The target is a DNA-binding XRE family transcriptional regulator from Gluconacetobacter.

Target sequence: MFNRIGLFRAERGLTRKALADLVDVNPQTIGFLERGDYKPSLELALKIAQVFDVPVEIIFSLEPFETISTMLQGKTGT

Starting antibody Fv, its heavy (HC) and light (LC) chains each numbered sequentially: VH: QVQLQESGAEVMKPGASVKISCKATGYTFSRHFMEWMKQRPGGGLEYIGEIQIRFNKAYYNEKFKGKATFTADTSSNTAYMQLSSLTSEDSAVYYCARSSLFIDYWGQGTTLTVSS VL: DIELTQSPATLSVTPGDSVSLSCRASQSISESLHWYQQKSHEPPRLLIKYASALESGIPSRFSGSGSGTDFTLSINSVETEDFGMYFCGQSFKLPRTFGGGTKLEIK

Structure prediction before any mutation:
């Protein structure tokens, strides 16, 4: 499973602790998620997506990500 | 159609405070962030900070800590920026802007003039 | 803070010319670079998001390219309505920062 947690967390100026507090987990869980050592529940994935105000498929994927620009155009153009 | 309507131009004396409003229409106010920018005549854009409406959490650029304060009123879909202890350096156009992944819509701008 | 350096500061062109505007970041920002147009007495308007994705309603003569540190906005066959200021802005890391702008003016 691939993720953009580290990317979006940096974009919003959130530490792992700050993100963990917002989604009610410990900071180590965020670290494990970022490294791909842990697969989140659907609820946790949706909560994380809400923090960044993105569709969940932009931040989590079973396949390697396409560029954000491609995914944004595919969503509006498909 | 997303619209951000800012309050009218302000002429203020040094040392005063001003509160600029940004009324949002055409979208769910709490689903996006509201950002604030400063633009001096002939100058570039400076990011002041943002408020994450859903979480009622603000981030301030270090340059503007103590100068700017952000609030939001979800009942009126209005974001506010207060600027305190005004000086001539605060004379500029101030924009509110909606964002999520990027800034997509800007208010019309509020001109602030600080003169003695 | 991530510094964005735009060049040139001014481009003087005749309508019909094709131009390229440069934006260089002080560190890699991946594709988190956006292009804005600002005409006289107007707020900025989003043209290009994430380096290359054209915003809805923007003419296809605008295009963007680049990733990492070097980014380009291209205008194929400049029209009279295109004159004004162009800013790049990054969303990779807070605080958000903008380039100093490129003024596109009639020769």
């Amino acid at each position: 499973m691939f993720n953009r947690i580290g990317l979006f967390r940096a974009e919003r100026g959130l530490t792992r602790k700050a993100l963990a507090d917002l989604v009610d987990v410990n900071p180590q869980t965020i670290g494990f998620l970022e490294r791909g050592d842990y697969k989140p529940s659907l609820e946790l994935a949706l909560k994380i997506a809400q923090v960044f105000d993105v569709p969940v498929e932009i931040i989590f994927s079973l396949e390697p990500f396409e560029t954000i620009s491609t995914m944004l155009q595919g969503k509006t153009g498909t | 159609q997303v619209q951000l309507q800012e309050s009218g131009a302000e002429v203020m004396k040094p040392g005063a405070s001003v509160k600029i409003s940004c009324k949002a229409t055409g979208y769910t106010f709490s689903r996006h962030f509201m950002e604030w920018m400063k633009q001096r005549p002939g100058g570039g854009l400076e990011y002041i900070g943002e408020i994450q409406i859903r979480f009622n959490k603000a981030y301030y650029n270090e340059k503007f800590k103590g100068k700017a304060t952000f609030t939001a009123d979800t009942s009126s879909n209005t974001a506010y920026m207060q600027l305190s202890s005004l000086t001539s350096e605060d004379s500029a156009v101030y924009y509110c802007a909606r964002s999520s992944l990027f800034i997509d819509y800007w208010g019309q701008g509020t001109t602030l003039t600080v003169s003695s | 803070d991530i510094e964005l350096t735009q060049s040139p500061a001014t481009l003087s062109v005749t309508p019909g010319d094709s131009v390229s505007l440069s934006c260089r970041a002080s560190q890699s920002i991946s594709e988190s670079l956006h292009w804005y147009q600002q005409k006289s007495h107007e707020p900025p308007r989003l043209l290009i998001k994430y380096a290359s994705a054209l915003e809805s309603g923007i003419p296809s003569r605008f295009s963007g390219s680049g990733s990492g540190t070097d980014f380009t906005l291209s205008i194929n066959s400049v029209e009279t309505e295109d004159f004004g200021m162009y800013f790049c802005g990054q969303s990779f890391k807070l605080p958000r920062t903008f380039g100093g702008g490129t003024k596109l003016e009639i020769k």

Nothing here is measured: every structure and every outcome is a computed prediction.

Problem 1. Does the variant with HC L101→W and LC F92→G hold the target more tightly?

Solution. Seemingly not; its predicted grip stays similar, and the starting sequence remains the working design. In CDR-H3, tryptophan keeps leucine's contacts with target F8 and V54 and also reaches I58, I68 and L72. LC position 92, in CDR-L3, only grazes the target either way, while LC Y50 loses target S69. More hydrophobic contact need not mean a better design.

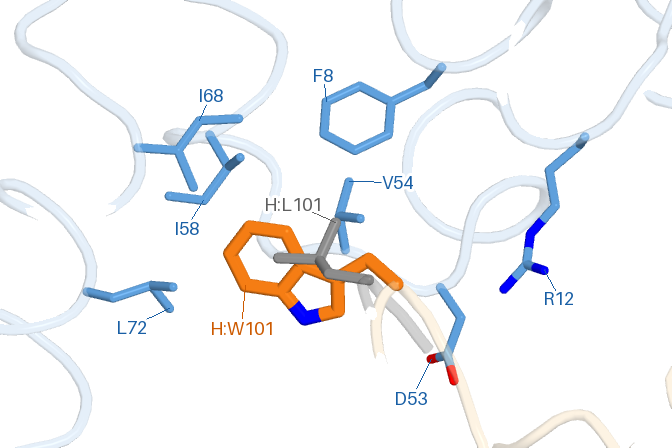
HC L101→W near target F8, V54, I58, I68 and L72, with the old side chain gray, the new one orange and target residues blue. Throughout, dashed lines are the polar contacts of just the one model drawn; a bond that most other predictions lack is treated as absent in the text.

Problem 2. Estimate whether LC S32→L improves, impairs or maintains binding.

Solution. It is predicted to impair binding and is dropped. This CDR-L1 serine hydrogen-bonds to target E11, which leucine's side chain cannot do. That may matter here, but the variant cannot be placed reliably.

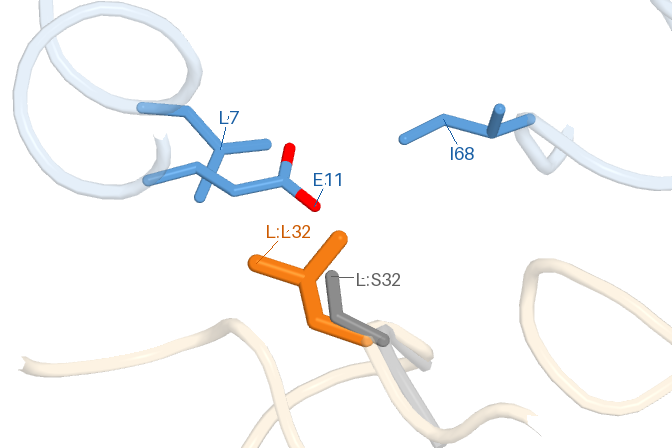
LC S32→L near target L7, E11 and I68.

Problem 3. How do HC K57→I and LC S52→A look for binding?

Solution. Promising: predicted binding improves, and both enter the working design. In CDR-H2, a lysine that skims target L14 and A18 becomes an isoleucine resting against hydrophobic L22. In CDR-L2, alanine trades serine's hydrogen bond to target S69 for a backbone one to Q73. HC F33 also gains packing with target F52, while HC Q52 and S100 gain hydrogen bonds to the target's V51 backbone and D53, respectively. Neither mutation can be credited alone.

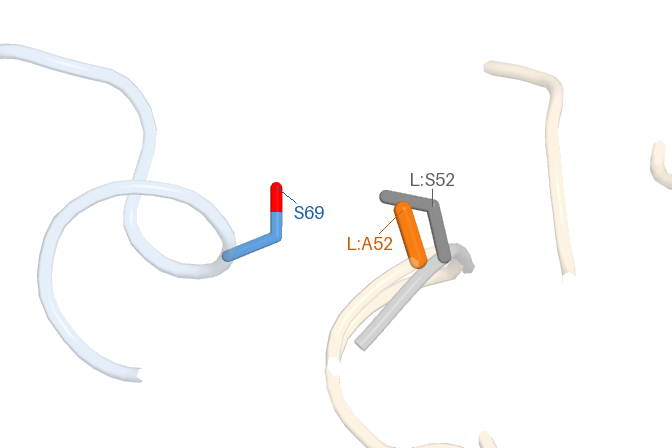
LC S52→A near target S69.

Problem 4. Are HC S100→R with LC S32→Y, S91→Y and F92→I a gain-of-affinity combination?

Solution. No, predicted affinity falls sharply, and all are dropped. HC S100 hydrogen-bonds to target R12 and D53, both LC serines lie near target E11, and LC F92 rests on target L7. Three bulky replacements for serine may crowd the interface, though no dependable structure shows it.

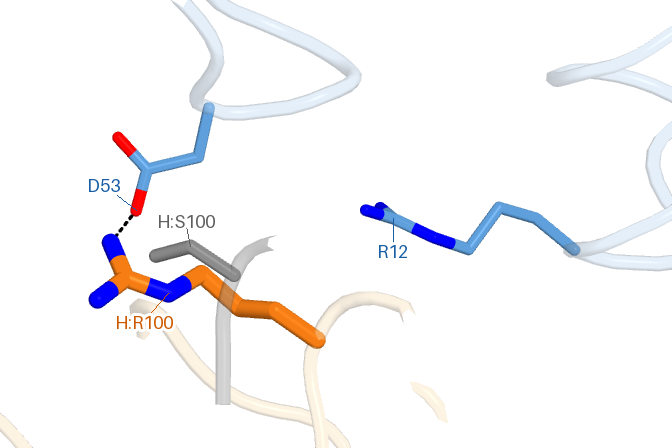
HC S100→R near target R12 and D53.

Problem 5. Tell me whether HC F33→Q affects binding.

Solution. It seems to: modelled binding weakens, so phenylalanine stays. This CDR-H1 ring lies against target R12 and F52. Glutamine hydrogen-bonds to R12 but gives up F52, and the salt bridges from HC E35 and E50 to R12 vanish, as does HC Q52's bond to target V51. The ring probably helps position the arginine for its acidic partners.

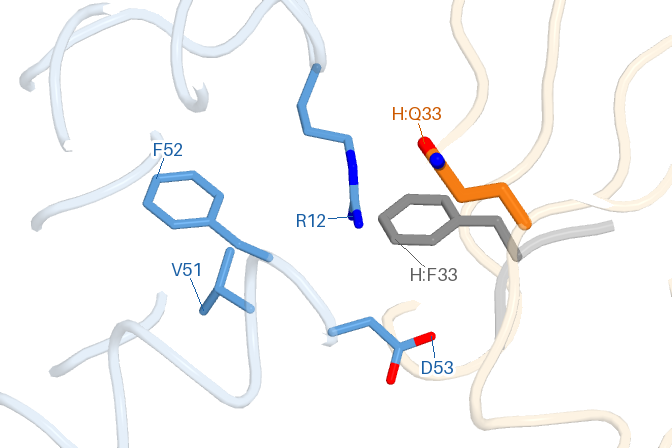
HC F33→Q near target R12, V51 and F52.

Problem 6. Does the variant with HC S99→Y and LC E31→F hold on more tightly?

Solution. Seemingly not; its predicted grip loosens greatly, and neither is kept. HC S99 in CDR-H3 hydrogen-bonds to target R12, while LC E31 in CDR-L1 touches target T67 and bonds to S69. Large rings plausibly disrupt these polar contacts, but their placement is uncertain.

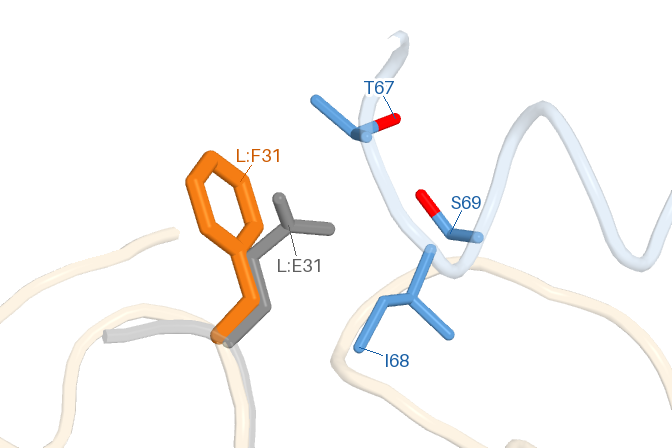
LC E31→F, overlaid on the earlier design's pose, near target T67, I68 and S69.

Problem 7. Estimate whether HC I57→Y, HC S100→Y and LC F92→Y improve, impair or maintain binding.

Solution. They are expected to impair it severely and are dropped. HC Y57 leaves target L22. HC Y100 still touches target D53 but lacks serine's hydrogen bonds to R12 and D53. LC Y92 keeps the contact with target L7. Neighboring contacts also shift; the HC mutations are the likelier culprits, though neither is isolated.

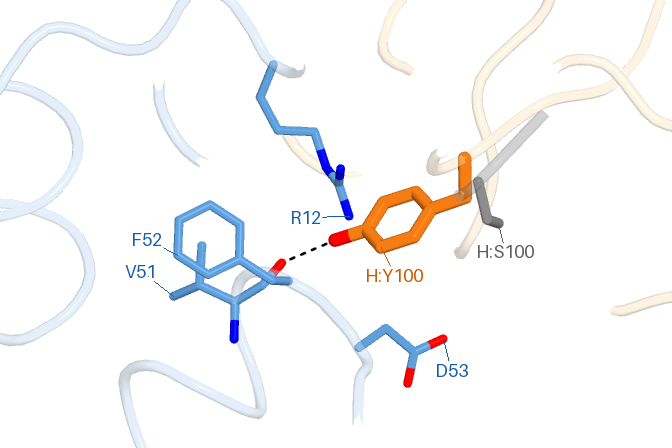
HC S100→Y near target R12 and D53, with the old binder overlaid on the new pose.

Problem 8. How do LC E31→L, Y50→K, F92→S and L94→F look for binding?

Solution. Poor; predicted binding deteriorates greatly, and none is kept. LC Y50 in CDR-L2 hydrogen-bonds to target E11 and covers I68, S69 and L72, a largely hydrophobic patch that probably suits lysine badly. The other mutations put contacts with target T67, S69, L7 and R12 at risk. Without a trustworthy pose, the cause stays open.

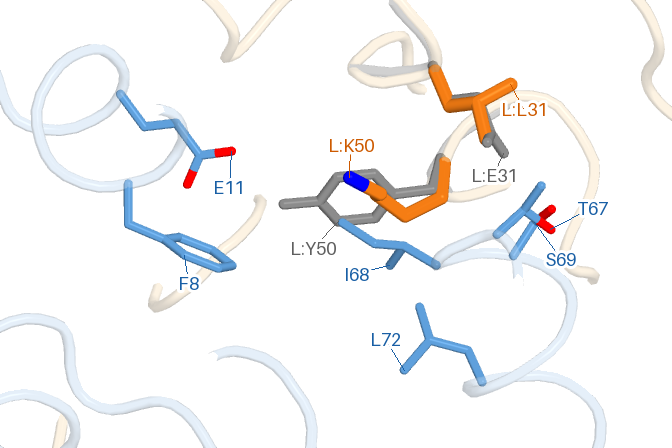
LC Y50→K and E31→L, overlaid on the earlier design's pose, near target E11, T67, I68, S69 and L72.

Problem 9. Are HC F33→D and LC R96→E a gain-of-affinity pair?

Solution. No, they reduce computed affinity and are dropped. HC D33 forms a salt bridge with target R12, but HC E35 and E50 lose theirs, and the packing against target F52 goes. In CDR-L3, E96 removes a positive charge near target R12 yet finds no stable partner. The added acid appears to displace existing salt bridges.

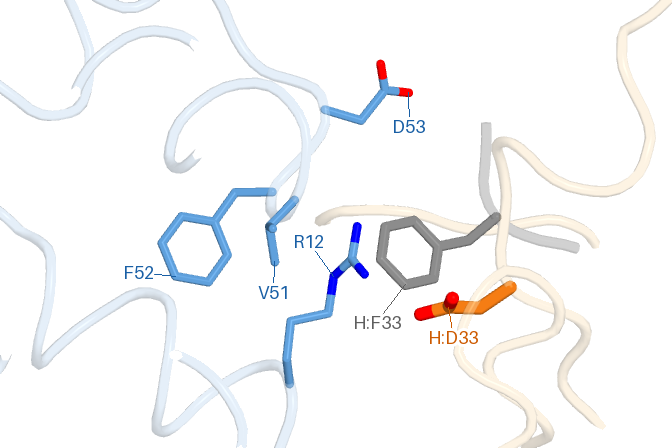
HC F33→D near target R12 and F52.

Problem 10. Tell me whether HC S99→G, HC F102→Y and LC F92→Y affect binding.

Solution. They seem to: predicted binding weakens, so the working design stands. Glycine loses serine's hydrogen bond to target R12, Y102 in CDR-H3 eases away from target L72, and LC Y92 stays on target L7. HC F33 also loses target F52, and HC S100 its bond to target D53, perhaps because glycine loosens the loop.

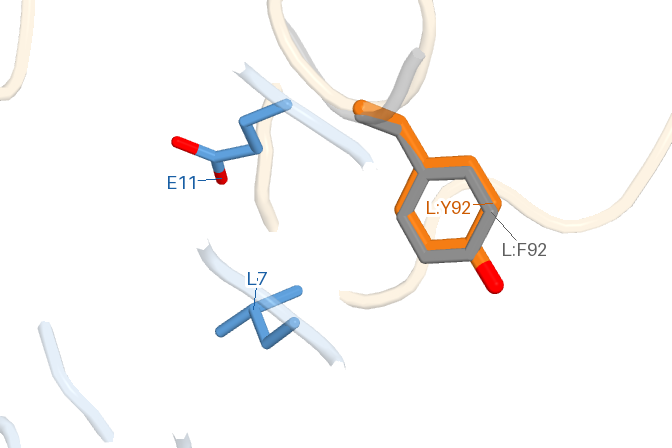
LC F92→Y near target L7 and E11.

Problem 11. Does the variant with HC I57→T, LC Y50→E and LC L94→S hold on more tightly?

Solution. Seemingly not; its modelled grip is far looser, and all are dropped. The original residues cover target L22, the I68/L72 patch and R12, respectively. Smaller, more polar replacements probably sacrifice this packing, although the new arrangement is unresolved.

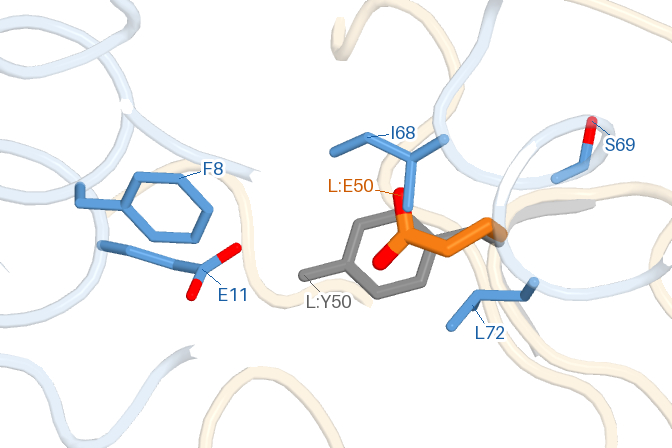
LC Y50→E, overlaid on the earlier design's pose, near target E11, I68, S69 and L72.

Problem 12. Estimate whether LC L94→M improves, impairs or maintains binding.

Solution. It is predicted to improve binding and joins the working design. In CDR-L3, leucine touches only target R12, whereas methionine lies along E11, R12 and G13 and makes a backbone-to-backbone hydrogen bond with A10. LC S91 gains a hydrogen bond to target E11, and HC E50 packs against target R12. The flexible, unbranched side chain may let the loop settle closer.

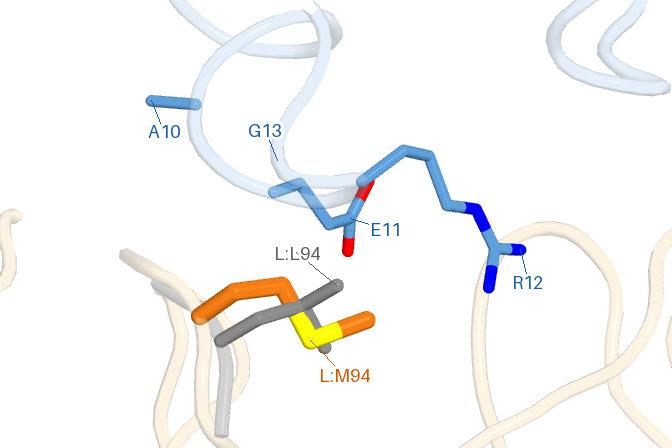
LC L94→M near target A10, E11, R12 and G13.

Problem 13. How do HC F33→Q, HC R54→L and LC Y50→Q look for binding?

Solution. Poor; computed binding deteriorates steeply, and none is kept. The rings covering target R12/F52 and I68/L72 are both removed, along with the CDR-H2 arginine that touches target Q50. No reliable structure emerges, but round 5 suggests that HC F33→Q contributes.

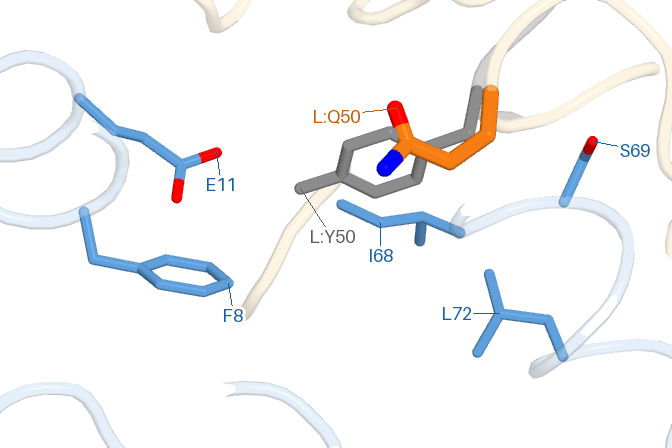
LC Y50→Q, overlaid on the earlier design's pose, near target E11, I68, S69 and L72.

Problem 14. Is LC S91→I a gain-of-affinity mutation?

Solution. No, it greatly reduces predicted affinity and is dropped. This CDR-L3 position still touches target E11 but no longer hydrogen-bonds to it. LC S32 picks up a bond to E11 and LC F92 meets target L7. However, HC E50 and L101 lose their packing against target R12 and I58, and HC Q52 its bond to target V51, suggesting a wider shift.

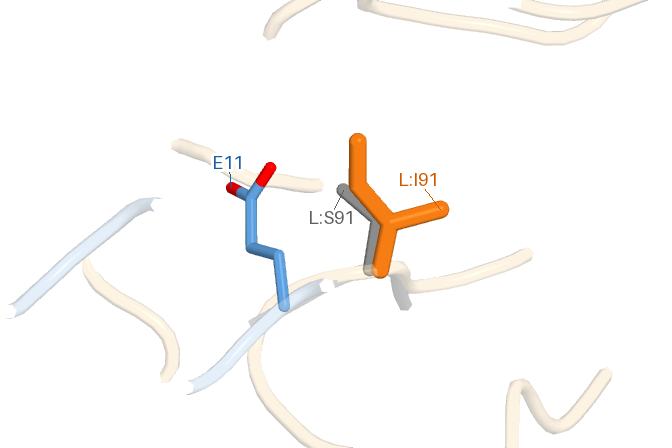
LC S91→I near target E11.

Problem 15. Tell me whether HC H32→K, HC I53→A and LC S91→I affect binding.

Solution. They seem to: predicted binding improves, and all three are carried forward. In CDR-H1, histidine merely brushes target D53, while positively charged lysine forms a salt bridge with it. HC position 53, in CDR-H2, has no lasting contact either way. LC I91 again touches target E11 without a hydrogen bond, and LC Y50 loses its bond to E11. Since S91→I alone hurts, the HC mutations apparently compensate, plausibly through the salt bridge.

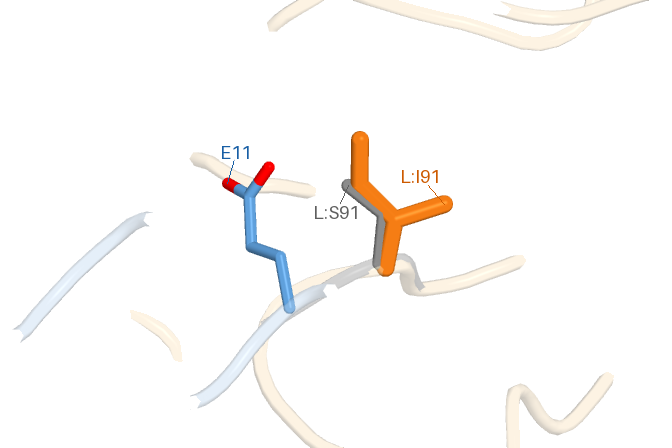
LC S91→I beside target E11.

Problem 16. Does the variant with HC S30→A, A58→I and F102→Y plus LC S32→L hold on more tightly?

Solution. Seemingly yes; its predicted grip tightens, and all four are kept. LC L32 packs against hydrophobic target L7. Unlike in round 2, the serine it replaces has no hydrogen bond to lose, which may explain the different result. HC positions 30 and 58 make no stable contact, and HC 102 only skims target L72, before and after. LC R96 gains a salt bridge with target E11, LC A53 meets target Q73, and HC Q52 regains target V51. No single mutation is isolated.

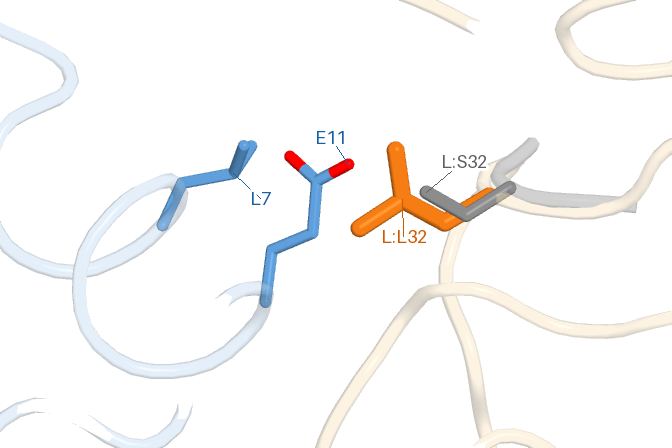
LC S32→L near target L7 and E11.

The best design, predicted to bind far better than the start, carries HC S30→A, H32→K, I53→A, K57→I, A58→I and F102→Y, with LC S32→L, S52→A, S91→I and L94→M.

Its sequence: VH: QVQLQESGAEVMKPGASVKISCKATGYTFARKFMEWMKQRPGGGLEYIGEIQARFNIIYYNEKFKGKATFTADTSSNTAYMQLSSLTSEDSAVYYCARSSLYIDYWGQGTTLTVSS VL: DIELTQSPATLSVTPGDSVSLSCRASQSISELLHWYQQKSHEPPRLLIKYAAALESGIPSRFSGSGSGTDFTLSINSVETEDFGMYFCGQIFKMPRTFGGGTKLEIK

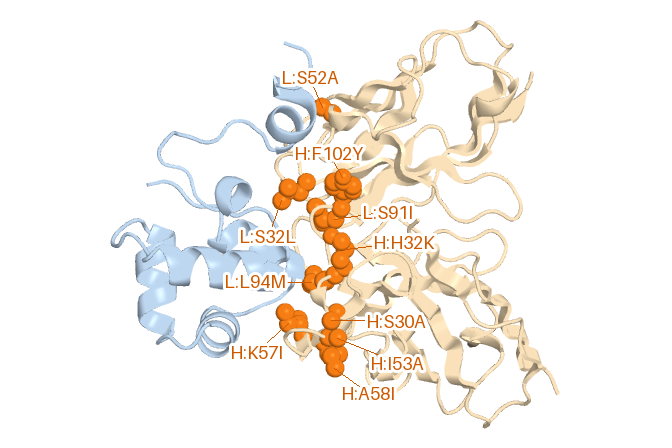
The whole final complex, with the target pale blue, the binder pale orange and side chains that differ from the start as orange spheres.

The predictions favor a binder built around target R12, with acids at HC 35 and 50, phenylalanine at HC 33, small hydrogen-bonding serines at HC 99 and 100, and methionine at LC 94. On either side, positive HC K32 and LC R96 pair with target D53 and E11. Hydrophobic packing completes the interface: HC F55 and I57 on target L22, HC L101 on target F8 and V54, LC L32 on target L7, and LC Y50 on target I68 and L72.

They disfavor polar replacements for HC F33, and combinations that remove the LC Y50 ring or put bulky residues at HC 99 or 100. LC L32 and I91 depend on context: each lowers predicted binding when tried alone and is favored only alongside other mutations.